# Side-chain requirements for a minibinder against HpxZ

The surface covered on HpxZ, an oxalurate catabolism protein from an unclassified Streptomyces, is mostly helical, with adjoining loops and a short stretch of strand. It combines small and hydrophobic side chains with several acidic ones, and a helical minibinder of 63 residues lies across it. All structures here are models, and every effect on binding is computed rather than measured.

Target sequence: MAADVPAHAPSARINHPDVVAEVTALADAYEAALTGNDIPVLDALFWDGPHTVRLGATEELFGAEEIAAFRRGRPAAGLDRTRTRIEVTTFGTDFAVTTTVFVRAGVPGVGRQSQTWVRLPEGWRVVAAHVSQRPGAGTDRPAPVSPHPPVPVPPSCAQPPRVYAPDHPTDEQGTRP

Starting binder: SREENAEKGAYGFLQYLKRSFSPRTAARIVRKTLAKVSKSGAYRRSAKVRKAYDEVLAKARAQ

This is the structural model for those sequences.
Amino acid sequence: MAADVPAHAPSARINHPDVVAEVTALADAYEAALTGNDIPVLDALFWDGPHTVRLGATEELFGAEEIAAFRRGRPAAGLDRTRTRIEVTTFGTDFAVTTTVFVRAGVPGVGRQSQTWVRLPEGWRVVAAHVSQRPGAGTDRPAPVSPHPPVPVPPSCAQPPRVYAPDHPTDEQGTRP
Amino acid sequence: SREENAEKGAYGFLQYLKRSFSPRTAARIVRKTLAKVSKSGAYRRSAKVRKAYDEVLAKARAQ
């Protein structure tokens, strides 16, 4: 049996629905910015410091400056992709991992991207990212035959919260009474 | 299209800020982001995106 974290302690909860919804929305914003090649938004979602790491299929980038320079030099062509799976896992309120599997038209095989997110004072940021490509035909793993869509929504983790909570400490104080 | 996706990305980022922070704090974070975005990307090319940024800033001033 794994050691239990009390379910009623939101700061310690694995996959608290509010936290999962928050990170999922950011993963979706990242995906849209990527496929739109909106470099400034992509950079804003990454931790702006010397310890941020991004490993790509053909490059290794250390620090926000290397990552930003790489994005500026990267061709816009070939960025379109379709996610076929997304997994979001959160630990407490300040740490998360997102993992996607994706395909690109005309490219054999599948891409995989894992991103580690940390809640910083300015909000959630990617602190580590890894993108890889698995080759297509010729793998030992047979493709599953399924009539269902290949993009699983992470149903237990992706529920948006019904309760609005972001203003609890600063509930419209000061200037408008 | 690529432009539509860039707009979605910017909107998603701004909606996250609006949900997660008070209007004053969201505006402070947006002002830091504007230093990165003001000259390129969807902000530069899209009046809709510029308006969305302006709405976050305006909400803070109404506080």
């Amino acid at each position: 049996m794994a050691a239990d974290v009390p379910a009623h302690a939101p700061s310690a909860r694995i996959n608290h629905p509010d936290v999962v919804a928050e990170v999922t929305a950011l993963a979706d914003a990242y995906e849209a910015a990527l496929t739109g090649n909106d470099i400034p938004v992509l950079d804003a979602l990454f931790w702006d410091g010397p310890h941020t790491v991004r490993l790509g299929a053909t490059e290794e980038l250390f620090g926000a400056e290397e990552i930003a320079a790489f994005r500026r030099g990267r061709p816009a062509a070939g960025l379109d992709r379709t996610r076929t799976r997304i997994e979001v896992t959160t630990f407490g309120t300040d740490f998360a991992v997102t993992t996607t599997v994706f395909v690109r038209a005309g490219v054999p095989g599948v891409g995989r991207q894992s991103q580690t997110w940390v809640r910083l004072p300015e909000g959630w940021r990617v602190v580590a990212a890894h993108v890889s490509q698995r080759p297509g035909a010729g793998t030992d793993r047979p493709a599953p035959v399924s009539p269902h869509p290949p993009v699983p929504v992470p149903p237990s983790c992706a529920q948006p919260p019904r309760v609005y909570a972001p203003d609890h400490p600063t509930d419209e104080q000061g200037t408008r009474p | 299209s690529r432009e539509e996706n860039a707009e979605k990305g910017a909107y998603g980022f701004l909606q996250y800020l609006k949900r997660s922070f008070s209007p004053r704090t969201a505006a402070r974070i947006v002002r830091k982001t504007l230093a990165k975005v003001s000259k390129s990307g969807a902000y530069r090319r899209s009046a809709k995106v510029r308006k969305a940024y302006d709405e976050v800033l305006a909400k803070a001033r109404a506080q």

The binder's first helix supplies most of the initial interface. Its R2, N5 and A6 sit around target T35 and G36, its F13 rests on target L45, and its Y16 lies against target E22, L26, G123 and W124. Each design is made from, and compared with, the best so far, called the current lead. A mutation is carried forward only if its design takes that place.

## 1. G to F at position 12

Binder G12, in the first helix, just grazes target A29. With phenylalanine there, the design ranks far worse. The binder has no dependable placement on the target, perhaps because a large ring cannot fit where the helices approach each other.

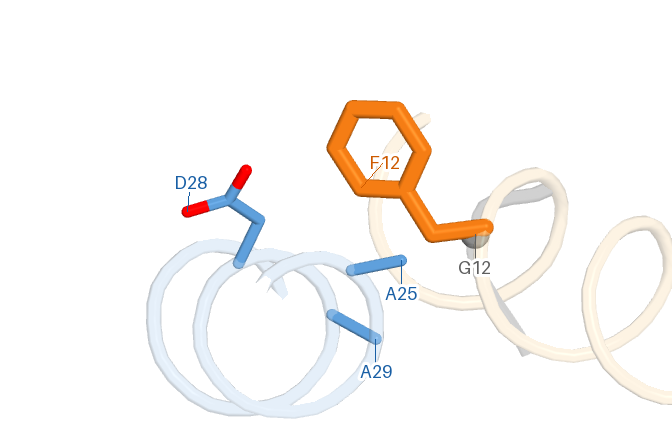
G to F at position 12 near target A25, D28 and A29, with the old side chain gray, the new one orange and target residues blue. Only one of the repeated predictions is pictured each time, with dashes for its possible hydrogen bonds; the text follows the consensus of the predictions, so the two can differ.

## 2. Q to Y at position 63

Q63 ends the binder and makes no lasting contact with the target. Tyrosine here is expected to hurt binding greatly. The model no longer settles on a bound arrangement, a result that the contacts do not explain.

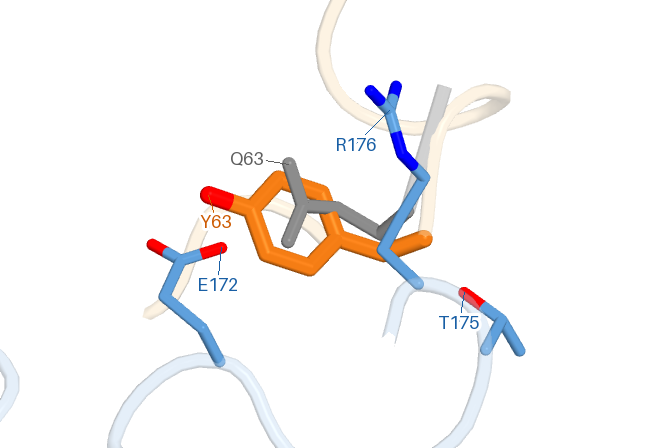
Q to Y at position 63, with the designs superposed, near target E172, T175 and R176.

## 3. N to I at position 5

In the first helix, binder N5 lies against target T35 and hydrogen bonds to it. The isoleucine design ranks far worse, and its position on the target is uncertain. Isoleucine is similar in size but has no polar side-chain atoms, so loss of the hydrogen bond is a likely cause.

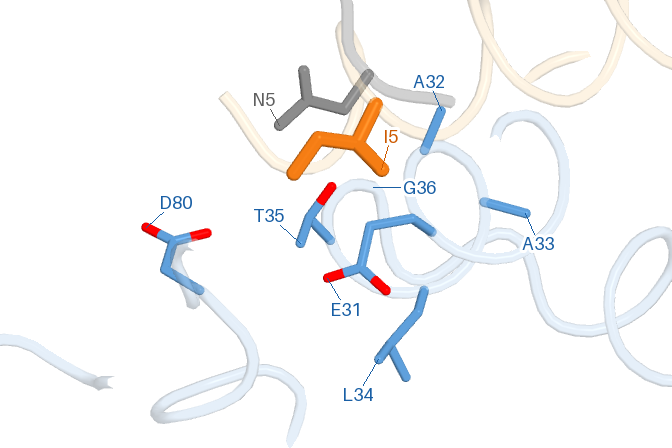
N to I at position 5, with the designs superposed, near target A32, T35 and G36.

## 4. Y to H at position 53

Y53, in the binder's fourth helix, brushes target V41. A much worse ranking follows its replacement by histidine, and no reliable complex emerges. So faint a contact explains little, although the smaller, more polar ring might support the binder's own fold less well.

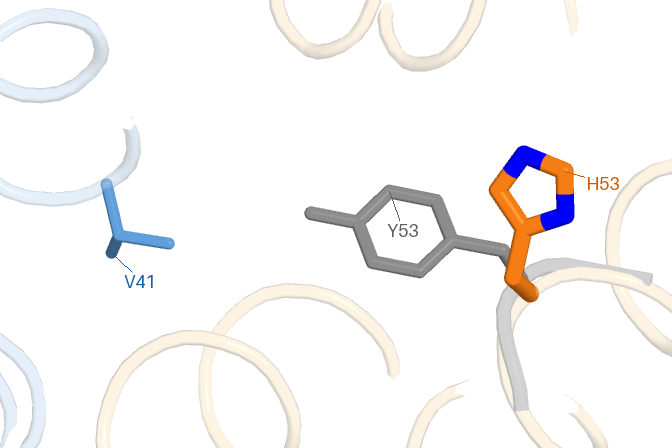
Y to H at position 53, with the designs superposed, beside target V41.

## 5. G to I at position 9

Binder G9 faces target A29, A32, A33 and V41 from the first helix, touching each only lightly. Isoleucine is expected to hurt substantially, and the docking becomes unreliable. Glycine probably lets the helix approach this patch closely, whereas a branched side chain would hold it away.

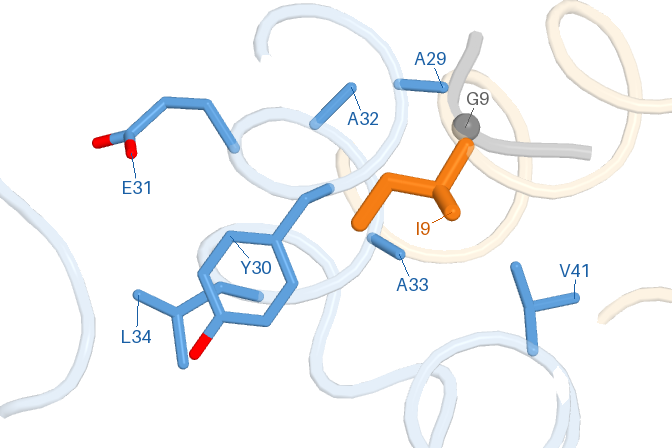
G to I at position 9, with the designs superposed, among target A29, A32, A33 and V41.

## 6. L to R at position 17

L17 belongs to the binder's first helix and has no persistent partner on the target. Arginine ranks far worse, leaving the bound position unresolved. No lost target contact accounts for this, but the charge may disturb hydrophobic packing within the binder.

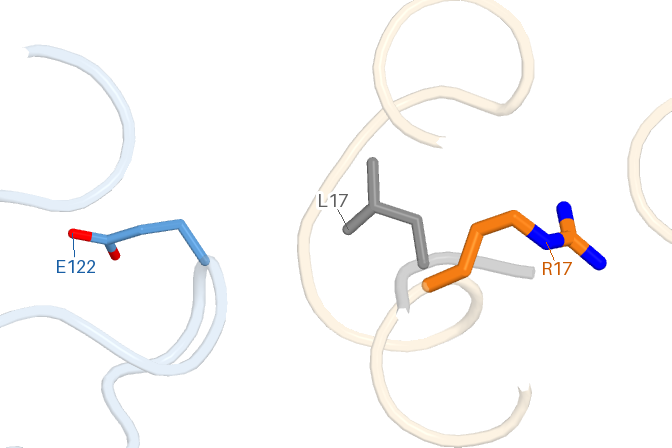
L to R at position 17 near target E122.

## 7. K to R at position 8

Binder K8, also in the first helix, only skims target A32. Arginine is expected to help, and this design becomes the current lead. R8 now rests properly against target A32. Both residues are positive, so the gain may come from arginine's longer reach and flat guanidinium group, which can cover a small exposed side chain.

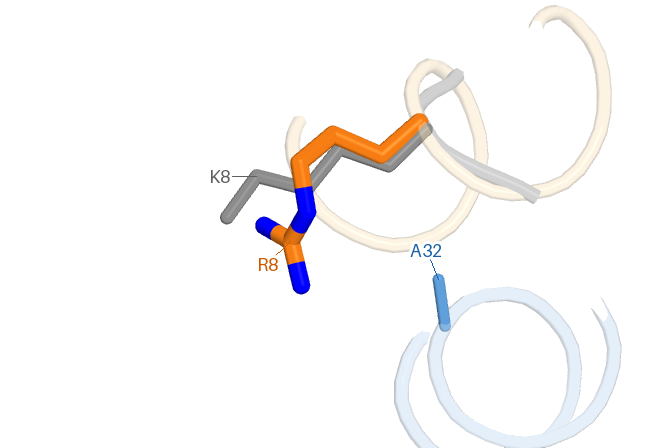
K to R at position 8 beside target A32.

## 8. K to L at position 59

K59 sits in the binder's fourth helix, without regular contact with the target. With leucine, the design ranks far below the current lead and has no trustworthy placement. The interface offers no explanation, and such a large response to a remote change suggests that the predicted complex is easily upset.

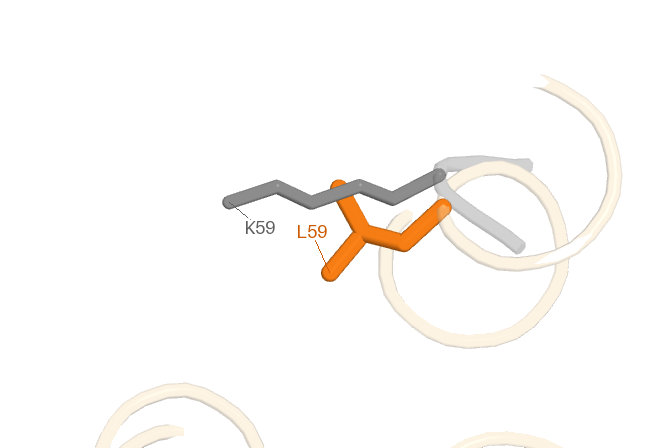
K to L at position 59, with the designs superposed and no target residue near enough to draw.

## 9. G to V at position 9

In the current lead, binder G9 still lightly meets target A29, A32, A33 and V41. Valine ranks far worse, with no well-defined complex. It is smaller than isoleucine but also branches next to the backbone, so both results fit a gap too narrow for such side chains.

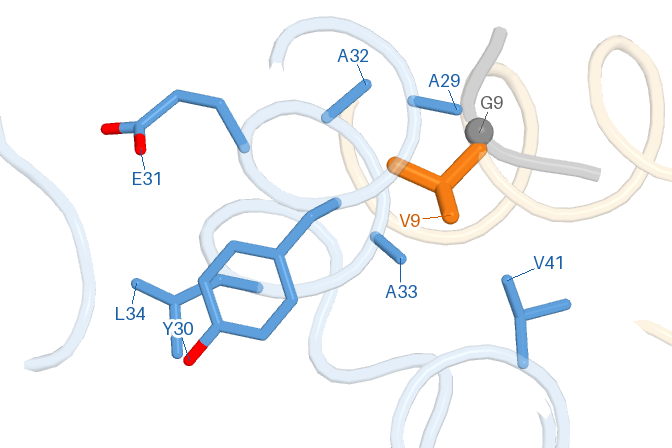
G to V at position 9, with the designs superposed, among target A29, A32, A33 and V41.

## 10. A to S at position 26

Binder A26 lies in a loop before the second helix and holds no steady contact with the target. Serine is expected to help greatly, and the design takes over as the current lead, retaining R8.

S26 has no steady target contact either, but the interface shifts around it. Binder A6 gains contact with target D38, binder F13 reaches target L26, and binder T33 hydrogen bonds to target R125. Meanwhile, binder F21 leaves target E122 and G123, and binder V37 leaves target P40. The benefit therefore seems indirect, perhaps arising because serine alters the loop and reseats the helices.

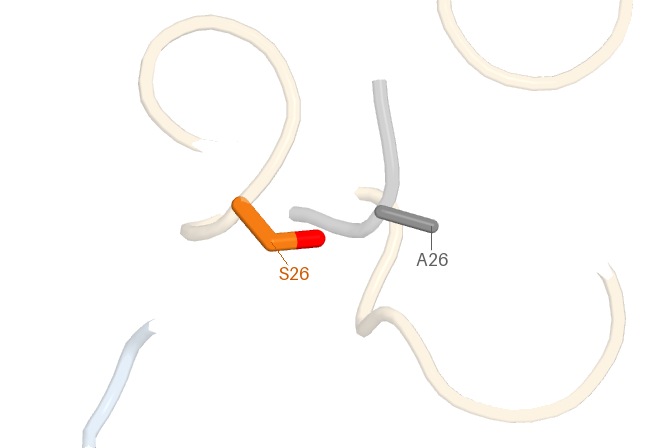
A to S at position 26, with the designs superposed and no target residue near enough to draw.

## 11. R to P at position 8

In the reseated lead, binder R8 only grazes target A32. The proline design ranks much worse and cannot be placed with confidence. Proline lacks the backbone hydrogen that a helix needs for its internal bonding, so it probably distorts the binder's main contact helix.

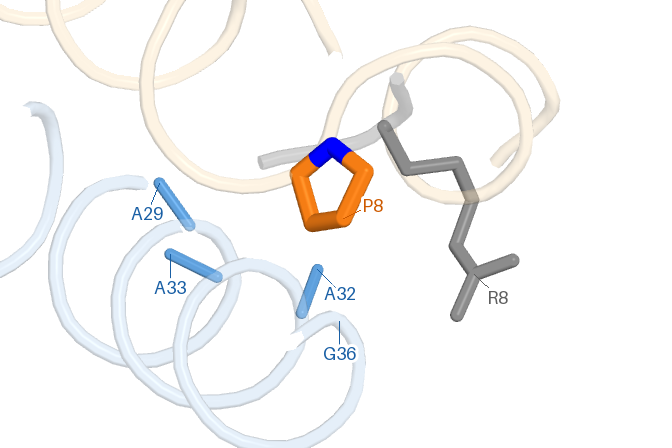
R to P at position 8, with the designs superposed, near target A29, A32, A33 and G36.

## 12. K to Q at position 36

From the second helix, binder K36 lies on target A44 and forms a salt bridge with target D48. Glutamine is expected to hurt badly, and the binding arrangement becomes uncertain. Being shorter and neutral, it cannot reproduce the salt bridge, which suggests that this acidic spot favors a positive partner.

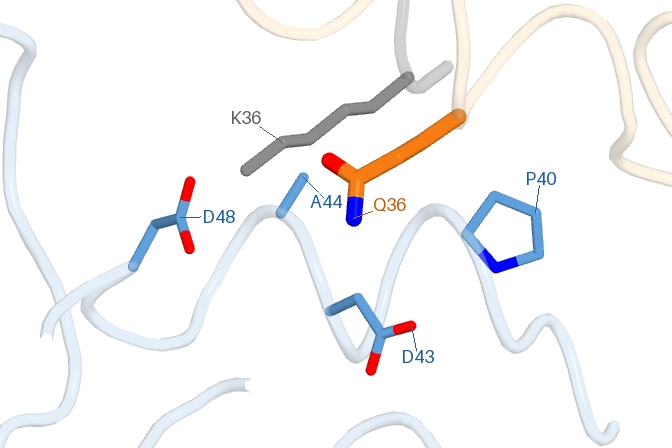
K to Q at position 36 near target P40, D43, A44 and D48.

## 13. K to L at position 32

One turn earlier in that helix, binder K32 makes marginal contact with target D48. Leucine brings a far worse ranking and no credible docking. Even without a steady salt bridge, lysine may contribute an attraction to the aspartate that a hydrophobic side chain cannot.

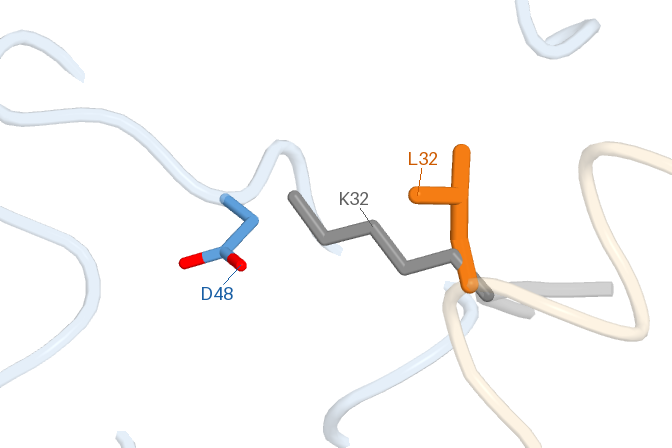
K to L at position 32, with the designs superposed, beside target D48.

## 14. R to K at position 8

This mutation restores the original lysine in place of binder R8, which lightly touches target A32, while keeping S26. It ranks far worse, and the model finds no dependable complex. The preference for arginine thus holds with either alanine or serine at position 26. Charge alone is evidently insufficient, although the light contact does not explain the size of the effect.

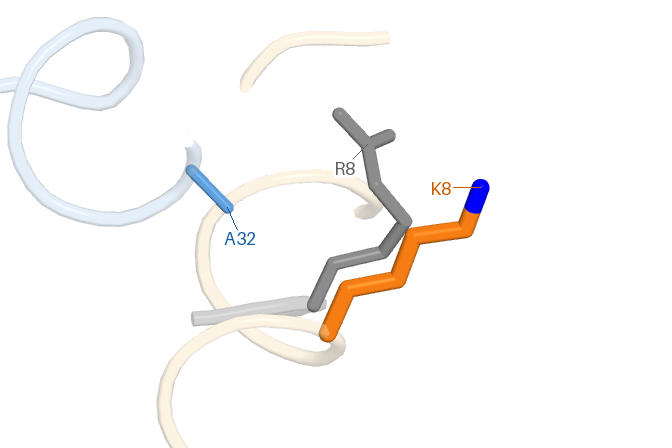
R to K at position 8, with the designs superposed, beside target A32.

## 15. R to A at position 2

Binder R2 rests on target G36 and A76 and hydrogen bonds to the backbone of the latter. Shortening it to alanine is expected to hurt considerably. The binder's placement becomes doubtful, plausibly because a methyl group can neither reach the target's loop nor donate a hydrogen bond.

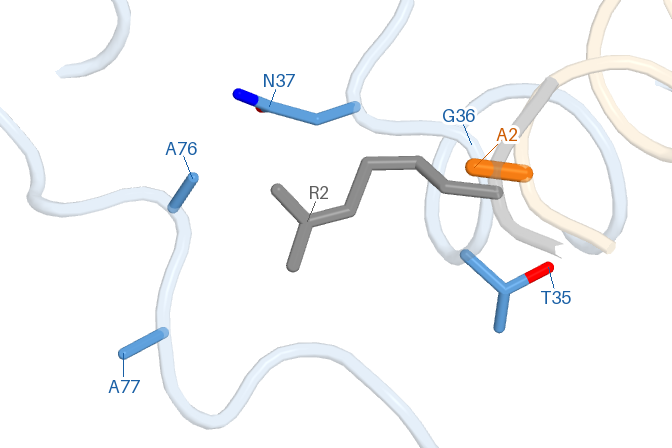
R to A at position 2, with the designs superposed, near target G36, N37 and A76.

## 16. N to I at position 5

This mutation returns in a binder that now carries R8 and S26, where N5 still touches and hydrogen bonds to target T35. The design ranks far worse here too, without a stable predicted placement. The same result in both backgrounds strengthens the inference that target T35 favors a polar partner.

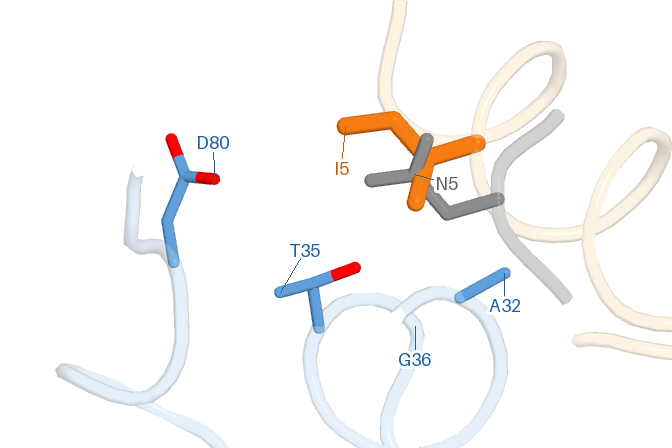
N to I at position 5 near target A32, T35, G36 and D80.

## 17. A to W at position 6

Binder A6 nestles against target G36 and D38 from the first helix. Tryptophan ranks far behind the current lead, and no convincing complex is predicted. Target G36 has no side chain, so the binder comes close to the backbone here, probably leaving too little room for an indole ring.

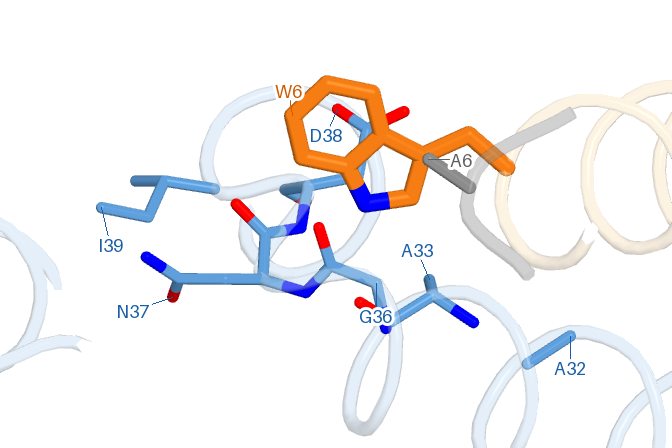
A to W at position 6, with the designs superposed, near target G36, N37 and D38.

## 18. I to G at position 29

Binder I29, in the second helix, leans on target E122. Glycine is expected to help, and this design becomes the current lead.

G29 only brushes target E122, but binder S26 now lies against target P121 and forms a backbone-to-backbone hydrogen bond with it. Binder F13 gives up a contact with target V41. Removing a bulky hydrophobic group beside the glutamate may let the two loops come close enough to pair.

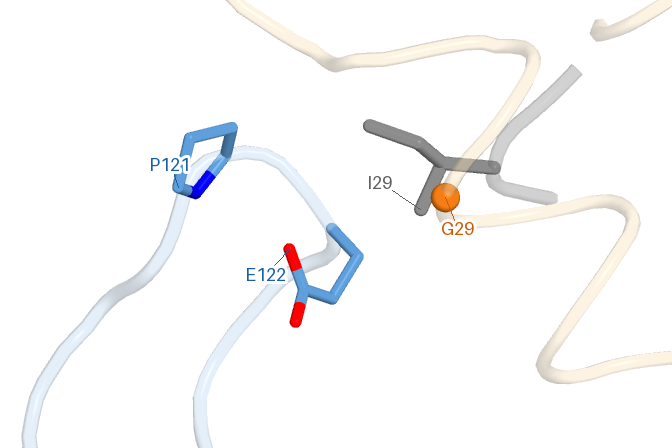
I to G at position 29 near target P121 and E122.

## The resulting design and what HpxZ favors

The best design combines K to R at position 8, A to S at position 26 and I to G at position 29. It ranks far better than the starting binder, and its interface is predicted with confidence.

Final binder: SREENAERGAYGFLQYLKRSFSPRTSARGVRKTLAKVSKSGAYRRSAKVRKAYDEVLAKARAQ

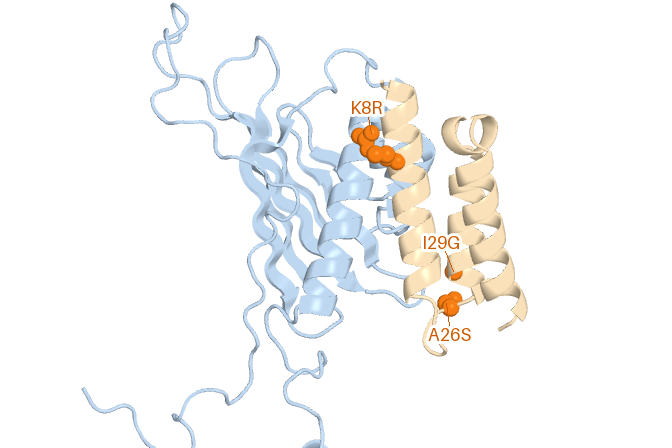
The final complex, with the target pale blue, the binder pale orange and side chains that differ from the start shown as orange spheres.

The predictions favor a first helix that fits closely against the target. This means small residues at binder positions 6, 9 and 12, a hydrogen-bonding asparagine at 5 for target T35, and arginines at 2 and 8. Farther along, binder F13 covers target L26, A44 and L45, while binder Y16 meets target E22, L26, G123 and W124 and hydrogen bonds to the backbone of W124. These aromatic residues carry much of the modelled interface, though neither is varied here.

The second helix and its neighboring loops supply largely polar contacts. Lysines at binder positions 32 and 36 are favored near target D48, and serine at 26 with glycine at 29 accompanies backbone pairing with target P121. In the model, binder T33 hydrogen bonds to target R125 and binder S40 to target D38, while binder K39 and S40 rest on target P40.

Mutations at binder positions 17, 53, 59 and 63 also rank far worse despite little or no target contact, so a poor ranking need not identify an interface residue. At the interface itself, the predictions argue against bulk at positions 6, 9 and 12, proline in the first helix, a hydrophobic partner for target T35, and loss of positive charge near target D48.